# A nanobody against a bacterial RelE/StbE toxin

A phenylalanine sits on one of the β-strands of this bacterial RelE/StbE-family toxin, the mRNA interferase of a type II toxin-antitoxin system. The surrounding site includes aliphatic side chains and two glutamates on helices.

Target sequence: MAYQVRIAKSATREIRSLDPQVKERIKVKLRWLGDNAEKVIHHRLSGLVLNQKEVFRLRVGDWRVFYLLSHENKEIQVLTVIHRSEAYRSLP

Starting nanobody: QVQLVESGGGLVQAGGSLRLSCAASGLTSTPITMGWFRQAPGKEREFVAAIILVAGAKYADSVKGRFTISRDNSKNTQYLQMNSLKPEDTAVYYCAASDGANYRTESAYGYWGQGTQVTVSS

Co-folded model of the target and the binder:
Amino acid sequence: MAYQVRIAKSATREIRSLDPQVKERIKVKLRWLGDNAEKVIHHRLSGLVLNQKEVFRLRVGDWRVFYLLSHENKEIQVLTVIHRSEAYRSLP
Amino acid sequence: QVQLVESGGGLVQAGGSLRLSCAASGLTSTPITMGWFRQAPGKEREFVAAIILVAGAKYADSVKGRFTISRDNSKNTQYLQMNSLKPEDTAVYYCAASDGANYRTESAYGYWGQGTQVTVSS
């Protein structure tokens, strides 16, 4: 069963500013994630919780998409998108 | 209505330290990015530091190695530890918050505090 993919306002703005080919690849990968959410092994960020929910990462080329996941609501909420060069620092 | 309130500013001699705090209230969710900007008299507001939930701390070159940013997500509060202060650090310091990961420019931030004065005497 497909999960609904909701994109936060800030993530929409971030994706819109990307090169068209990158933007399209992210959109395709997010559609794939929603269609396969029950079966795929989601990559959880260890020790990172937002509003009592675990944060997950989806890799799309040099870009990382961060999202919340609800199996109960069959929903994926995209929080933000960053370039891999910004993503691999120590977390607070 | 979201409010960001800075505290901890003041007068300090060069070489000294201050710790700024920024408490956020009225937020519906934890901000992805919390940051600090500063504005000296007659100058434009400039980026100082930011801490991004999924990417960690970032600093302007002029403060790197001297300033440390941290956050306590359970209190929606961020801190800026300022060591080895110089007269050039004299400014009004503003905290800011964003729901996204962009951090370098003022336009990335949707919420702003009123500012706290930091004065570094020689």

Residues are numbered sequentially along each chain, without an antibody numbering scheme. All structures and binding effects were computed rather than measured, and may be mistaken.

Initially, the nanobody's CDR2 loop lay against target Leu48, Leu50, Phe66 and Ala87. CDR1 met Leu50 and Asn51, while CDR3 reached Ser10, Glu14, Thr80 and Ile82. Both CDR2 and CDR3 formed salt bridges with Glu86. Each mutant was made from, and compared with, the best nanobody so far, called the working design.

## p.Thr30Tyr

This CDR1 substitution was predicted to be harmful. Binder Thr30 had rested against target Leu50 and hydrogen-bonded to Asn51, and with tyrosine the nanobody could not be placed reliably. The ring may have been too large for this spot, and it would hold its hydroxyl much farther out.

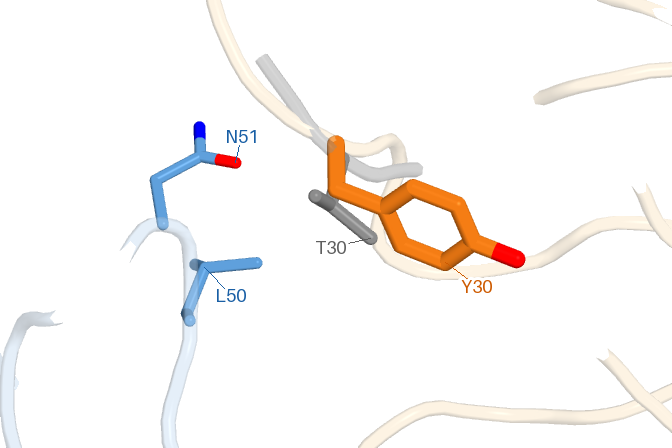
Binder p.Thr30Tyr beside target Leu50 and Asn51, with the old side chain gray, the new one orange and target residues blue. Each close-up shows one of several predicted models, with close polar atoms joined by dashes; the text follows the consensus of the predictions, so the two can differ.

## p.Val54Tyr, p.Ala55Gln and p.Asp99Gln

The predicted effect was strongly negative. Binder Val54 had touched target Leu48 and Phe66, Ala55 had touched Ala87, and Asp99 had made a backbone hydrogen bond to Ser10. No dependable binding geometry emerged. Enlarging two neighbouring CDR2 residues could have crowded the interface, although no substitution was tested separately.

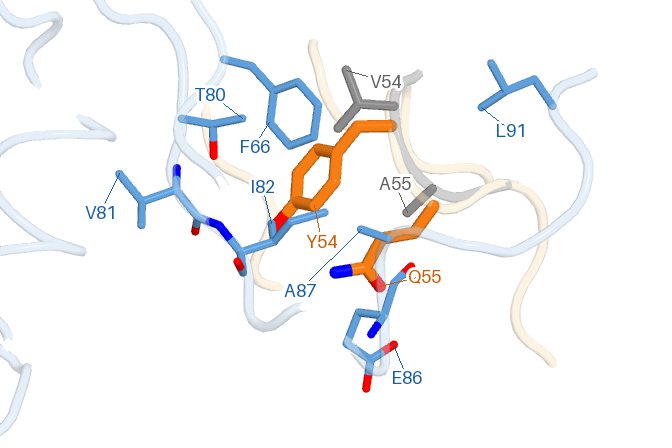
Binder p.Val54Tyr and p.Ala55Gln laid onto the earlier pose, near target Phe66, Ile82 and Ala87.

## p.Leu53Val, p.Gly56Leu and p.Ala57Arg

The modelled interaction got weaker, and the nanobody adopted a different orientation. Binder residue 53 exchanged target Leu48 for Val55 while keeping Leu50. The new Leu56 lay against target Phe66 and Thr80, and Arg57 made a backbone hydrogen bond to Ser90. These contacts apparently did not compensate for leaving the original arrangement, so the starting nanobody remained the working design.

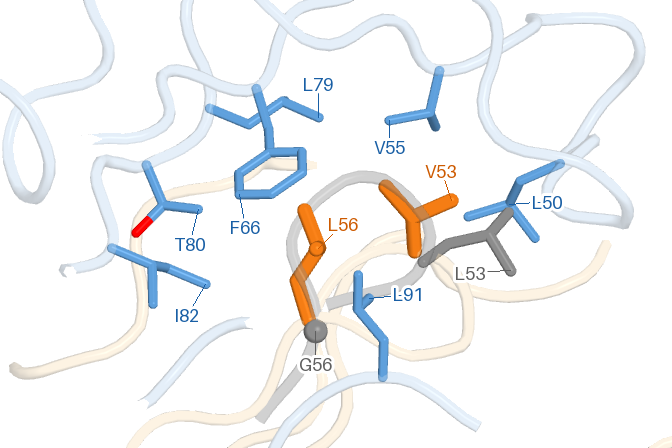
Binder p.Leu53Val and p.Gly56Leu, with the old binder laid onto the new pose, near target Leu50, Val55, Phe66 and Thr80.

## p.Thr30Ser, p.Pro31Leu, p.Ala101Ser and p.Asn102Arg

Together these were predicted to be helpful, and the mutant became the working design. In CDR3, binder Asn102 had only grazed target Glu14. Arg102 lay along it, formed a salt bridge with it and hydrogen-bonded to the Val81 backbone, as a long side chain with several donors can. Binder Ser101 added a side-chain hydrogen bond to target Thr80, but lost alanine's contact with Ile82.

In CDR1, Ser30 gave up threonine's contacts and Leu31 only brushed target Leu50. Elsewhere, binder Ser29 met target Asn51, Ile32 met Leu79, Asp99 paired with Arg13, and Val54 left Leu48. The new CDR3 bonds offered a plausible explanation, but the four contributions could not be separated.

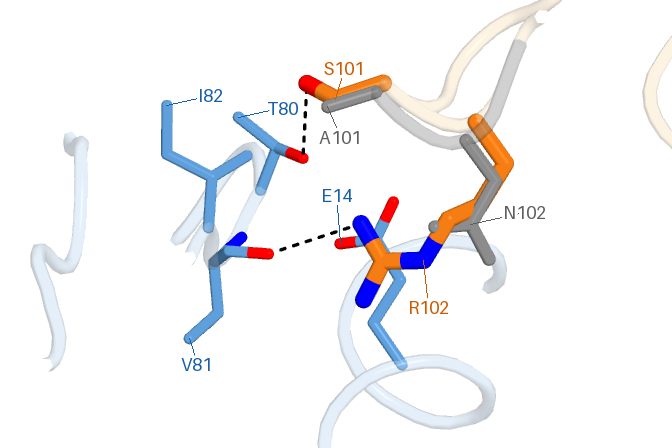
Binder p.Ala101Ser and p.Asn102Arg with target Glu14, Thr80, Val81 and Ile82.

## p.Ser29Asn, p.Met34Thr and p.Asp99Glu

The predicted effect was positive, and all three were carried forward. Binder Asn29 touched target Asn51 as serine had, and residue 34 made no lasting target contact in either form. Binder Glu99 kept the backbone hydrogen bond to target Ser10 but lost the salt bridge to Arg13. The contacts did not explain the gain.

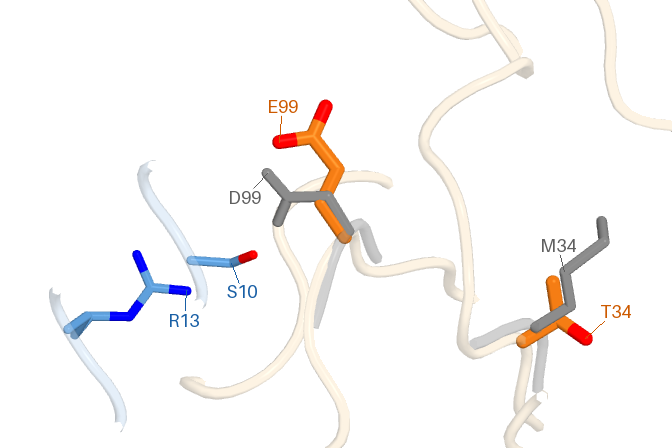
Binder p.Asp99Glu and p.Met34Thr, shown with target Ser10 and Arg13.

## p.Ile52Thr, p.Ala55Leu, p.Lys58Pro and p.Gly100Arg

This combination was predicted to be very harmful, leaving the complex without a well-defined arrangement. Binder Lys58 had engaged both the carboxylate and the backbone of target Glu86, which proline cannot do. Binder Ala55 and Gly100 had skimmed the target and may have lacked room to grow, whereas Ile52 had made no persistent contact. Several causes were therefore possible.

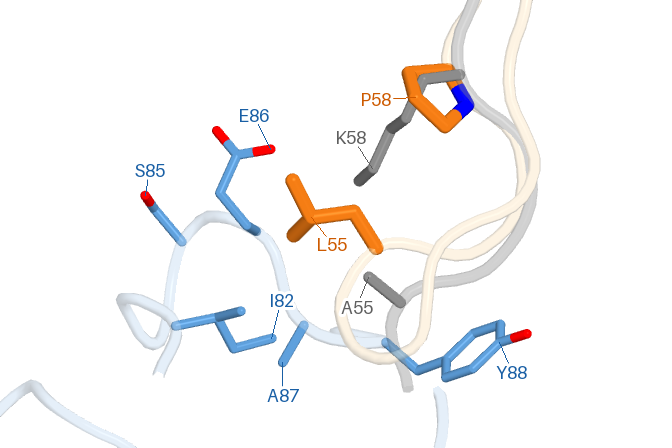
Binder p.Ala55Leu and p.Lys58Pro laid onto the earlier pose, near target Ile82, Glu86, Ala87 and Tyr88.

## p.Val54Met

With this single substitution the modelled interaction got stronger, and the mutant became the working design. Binder Val54 had by now settled against target Phe66 and Thr80. Methionine kept both and extended to Ile82, which binder Ser101 also regained. Its flexible, unbranched side chain probably filled hydrophobic space beyond the reach of valine.

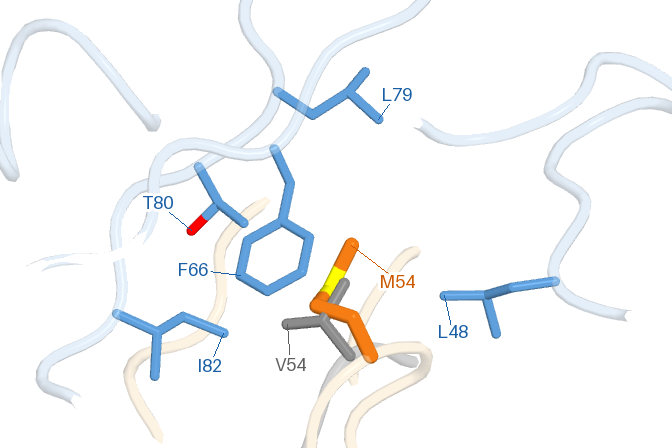
Binder p.Val54Met among target Leu48, Phe66, Leu79, Thr80 and Ile82.

## p.Asn29Ser, p.Met54Ser and p.Arg102Lys

The predicted effect was strongly negative, and the nanobody shifted. Binder Ser54 hydrogen-bonded to the target Val49 backbone in place of methionine's three packing contacts. Lys102 scarcely reached target Glu14, losing the salt bridge and the bond to Val81.

Binder Leu53 moved from target Leu50 to Phe66, and Ser101 lost its backbone bond to Thr80. Ser29 gained a backbone bond to target Asn51, but the added hydrogen bonds seemed a poor exchange for the lost packing and charge pairing.

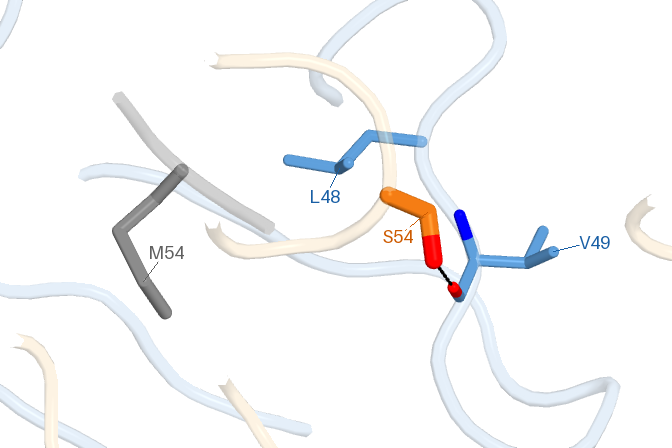
Binder p.Met54Ser, with the old binder laid onto the new pose, near target Leu48 and Val49.

## p.Met54Leu

Although chemically conservative, this substitution was predicted to be very harmful. Leucine kept target Phe66 and Ile82, traded Thr80 for Leu48, and made a backbone-to-backbone hydrogen bond with Tyr88. Meanwhile, binder Lys58 lost its bond to the target Glu86 backbone, and Tyr103 no longer rested on Glu86. The branched side chain may have seated CDR2 differently, disturbing contacts beyond its own. Hydrophobicity alone was apparently insufficient here.

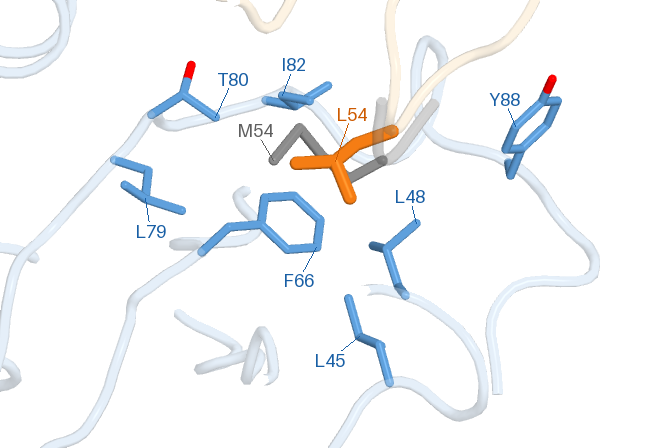
Binder p.Met54Leu with target Leu48, Phe66, Thr80, Ile82 and Tyr88.

## p.Ala55Trp, p.Gly100His and p.Arg104Asn

The modelled interaction got much weaker, and no credible placement was found. Binder Ala55 had lightly touched target Ile82 and residues 86 to 88, while Gly100 lay near Ser10, Glu14 and Thr80. Rings at these positions could have obstructed close approach. Asparagine also removed the charge with which binder Arg104 had paired with target Glu86.

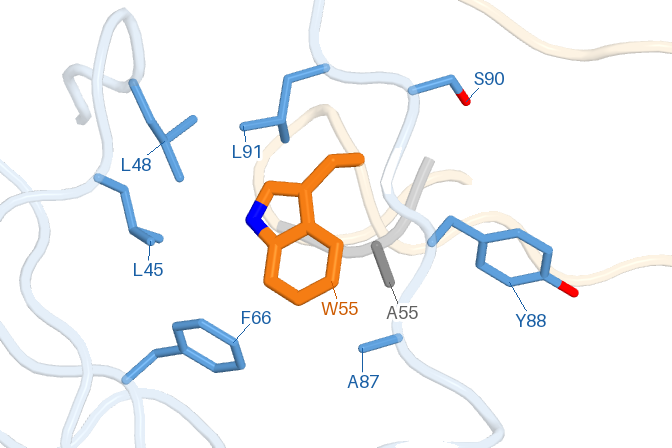
Binder p.Ala55Trp near target Leu48, Phe66, Ala87 and Tyr88.

## p.Asn29His, p.Ile32Phe, p.Met54Leu and p.Arg104Val

These four were predicted to be very harmful, and the binding geometry became uncertain. Binder Asn29 had touched target Asn51, Ile32 had covered Leu79 and Thr80, and Arg104 had supplied a salt bridge to Glu86 that valine cannot form. Because p.Met54Leu had already caused a large predicted loss alone, this mutant said little about the other three substitutions.

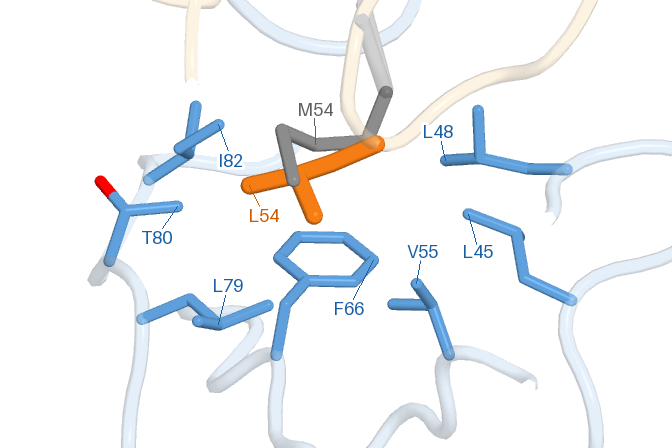
Binder p.Met54Leu near target Leu48, Phe66, Leu79, Thr80 and Ile82.

## p.Leu31Tyr, p.Glu99Gln and p.Arg102His

The predicted effect was negative. Binder Tyr31 brushed target Leu50 and Gln99 kept the backbone bond to Ser10, much like their predecessors. His102 still touched target Glu14, but formed neither the salt bridge nor the bond to Val81. Binder Asn29 also left target Asn51, and Tyr103 stopped resting on Glu86. Histidine, shorter than arginine and usually neutral, was the likeliest cause.

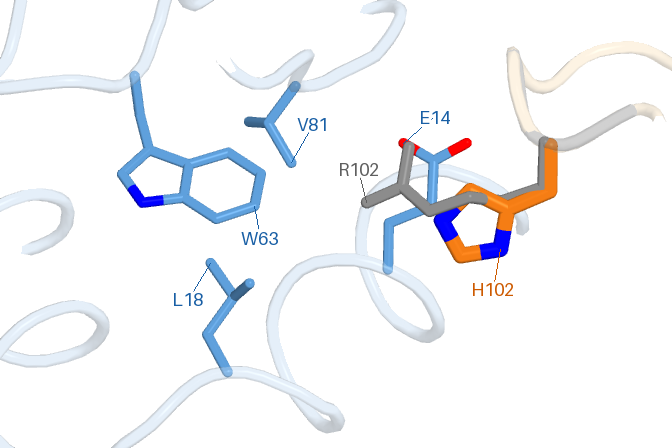
Binder p.Arg102His with target Glu14, Leu18, Trp63 and Val81.

## p.Gly56Thr

On its own, this CDR2 substitution was predicted to be very harmful. Binder Gly56 had made only glancing contact with target Tyr88, yet threonine left the nanobody without a reliable position. The loop may have needed the absence of a side chain, or a backbone conformation readily available only to glycine. Either would also fit the reorientation of the earlier Leu56 mutant.

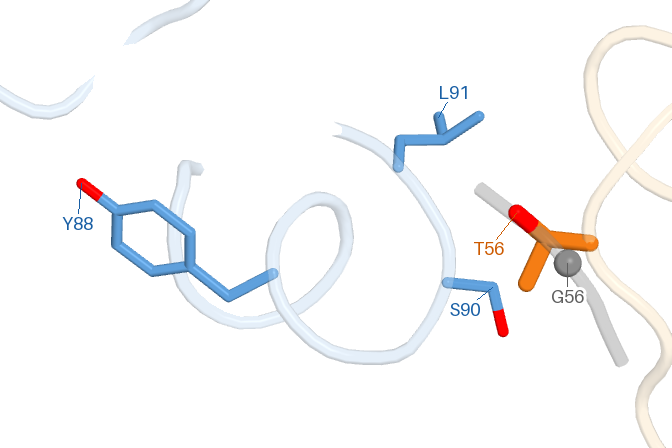
Binder p.Gly56Thr near target Tyr88, Ser90 and Leu91.

## p.Leu31Arg, p.Leu53Trp, p.Gly100Asp and p.Arg102Glu

The modelled interaction got far weaker, with no trustworthy arrangement of the complex. Binder Asp100 and Glu102 put two negative charges at positions that had faced target Glu14, presumably replacing attraction with repulsion. Trp53 added bulk where leucine had fitted against target Leu48 and Leu50, and Arg31 introduced a charge near Leu50. Any of these could have contributed.

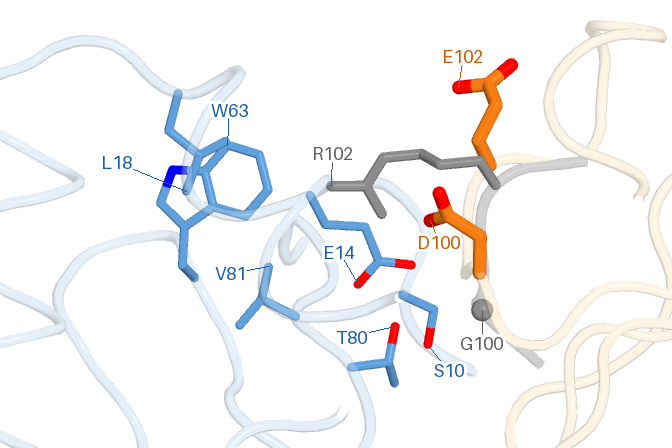
Binder p.Arg102Glu and p.Gly100Asp laid onto the earlier pose, near target Ser10, Glu14, Thr80 and Val81.

## p.Ala55Gly, p.Gly56Ser and p.Arg102Lys

Here the predicted effect was strongly negative, and the nanobody could not be positioned with confidence. The CDR2 substitutions removed one side chain near target Tyr88 and added another, at the glycine that had already proved sensitive. Binder Lys102 preserved the charge but lacked the guanidinium group that had bridged target Glu14 and Val81. The individual effects remained unresolved.

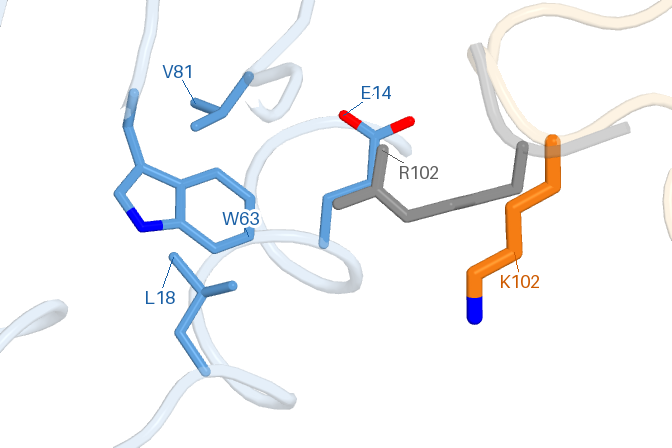
Binder p.Arg102Lys with target Glu14, Leu18, Trp63 and Val81.

## p.Leu53Phe

This substitution was predicted to be harmful. The binder's new ring kept target Leu48 but exchanged Leu50 for Val49, while binder Asn29 gained a backbone hydrogen bond to target Asn51. Leucine probably matched the two target leucines better than a flat aromatic ring did, so it was retained.

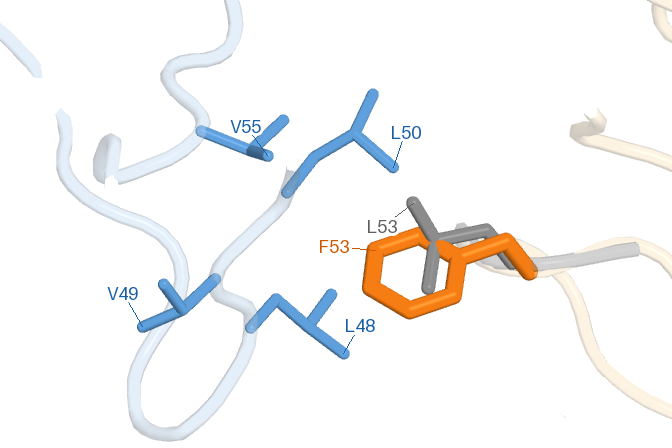
Binder p.Leu53Phe with target Leu48, Val49, Leu50 and Val55.

## The resulting nanobody

The best design overall was the p.Val54Met mutant, which also carried p.Ser29Asn, p.Thr30Ser, p.Pro31Leu, p.Met34Thr, p.Asp99Glu, p.Ala101Ser and p.Asn102Arg. Its modelled interaction was much stronger than that of the starting nanobody, and its interface was predicted with confidence.

Final sequence: QVQLVESGGGLVQAGGSLRLSCAASGLTNSLITTGWFRQAPGKEREFVAAIILMAGAKYADSVKGRFTISRDNSKNTQYLQMNSLKPEDTAVYYCAASEGSRYRTESAYGYWGQGTQVTVSS

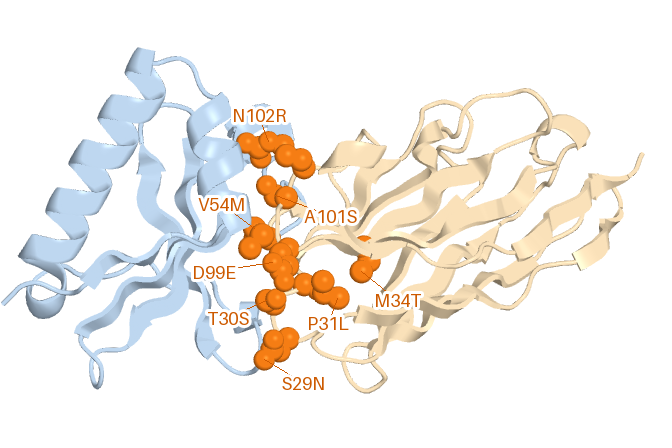
The whole final complex, with the target pale blue, the binder pale orange and side chains that differ from the start as orange spheres.

## What the predictions favored

On the target's strands, the predictions favored nonpolar side chains of particular shapes. Binder Met54 fitted Phe66, Thr80 and Ile82, and Leu53 fitted Leu48 and Leu50; both preferences were supported by single substitutions. Binder Ile32 covered target Leu79 and Thr80.

At the glutamates, the predictions favored positive charge and hydrogen-bond donors, although this evidence came from combined substitutions. Binder Arg102 linked target Glu14 to the Val81 backbone, beside a small Ser101 bonded to Thr80. Binder Lys58, Tyr103 and Arg104 gathered around target Glu86. At the edges, binder Asn29 touched target Asn51, and Glu99 made a backbone bond to Ser10.

The clearest substitutions to avoid in the binder were leucine at 54, phenylalanine at 53, threonine at 56 and tyrosine at 30. More tentatively, the predictions favored keeping Ala55, Gly56 and Gly100 small, preserving the salt bridges to target Glu86, and keeping acidic side chains away from target Glu14.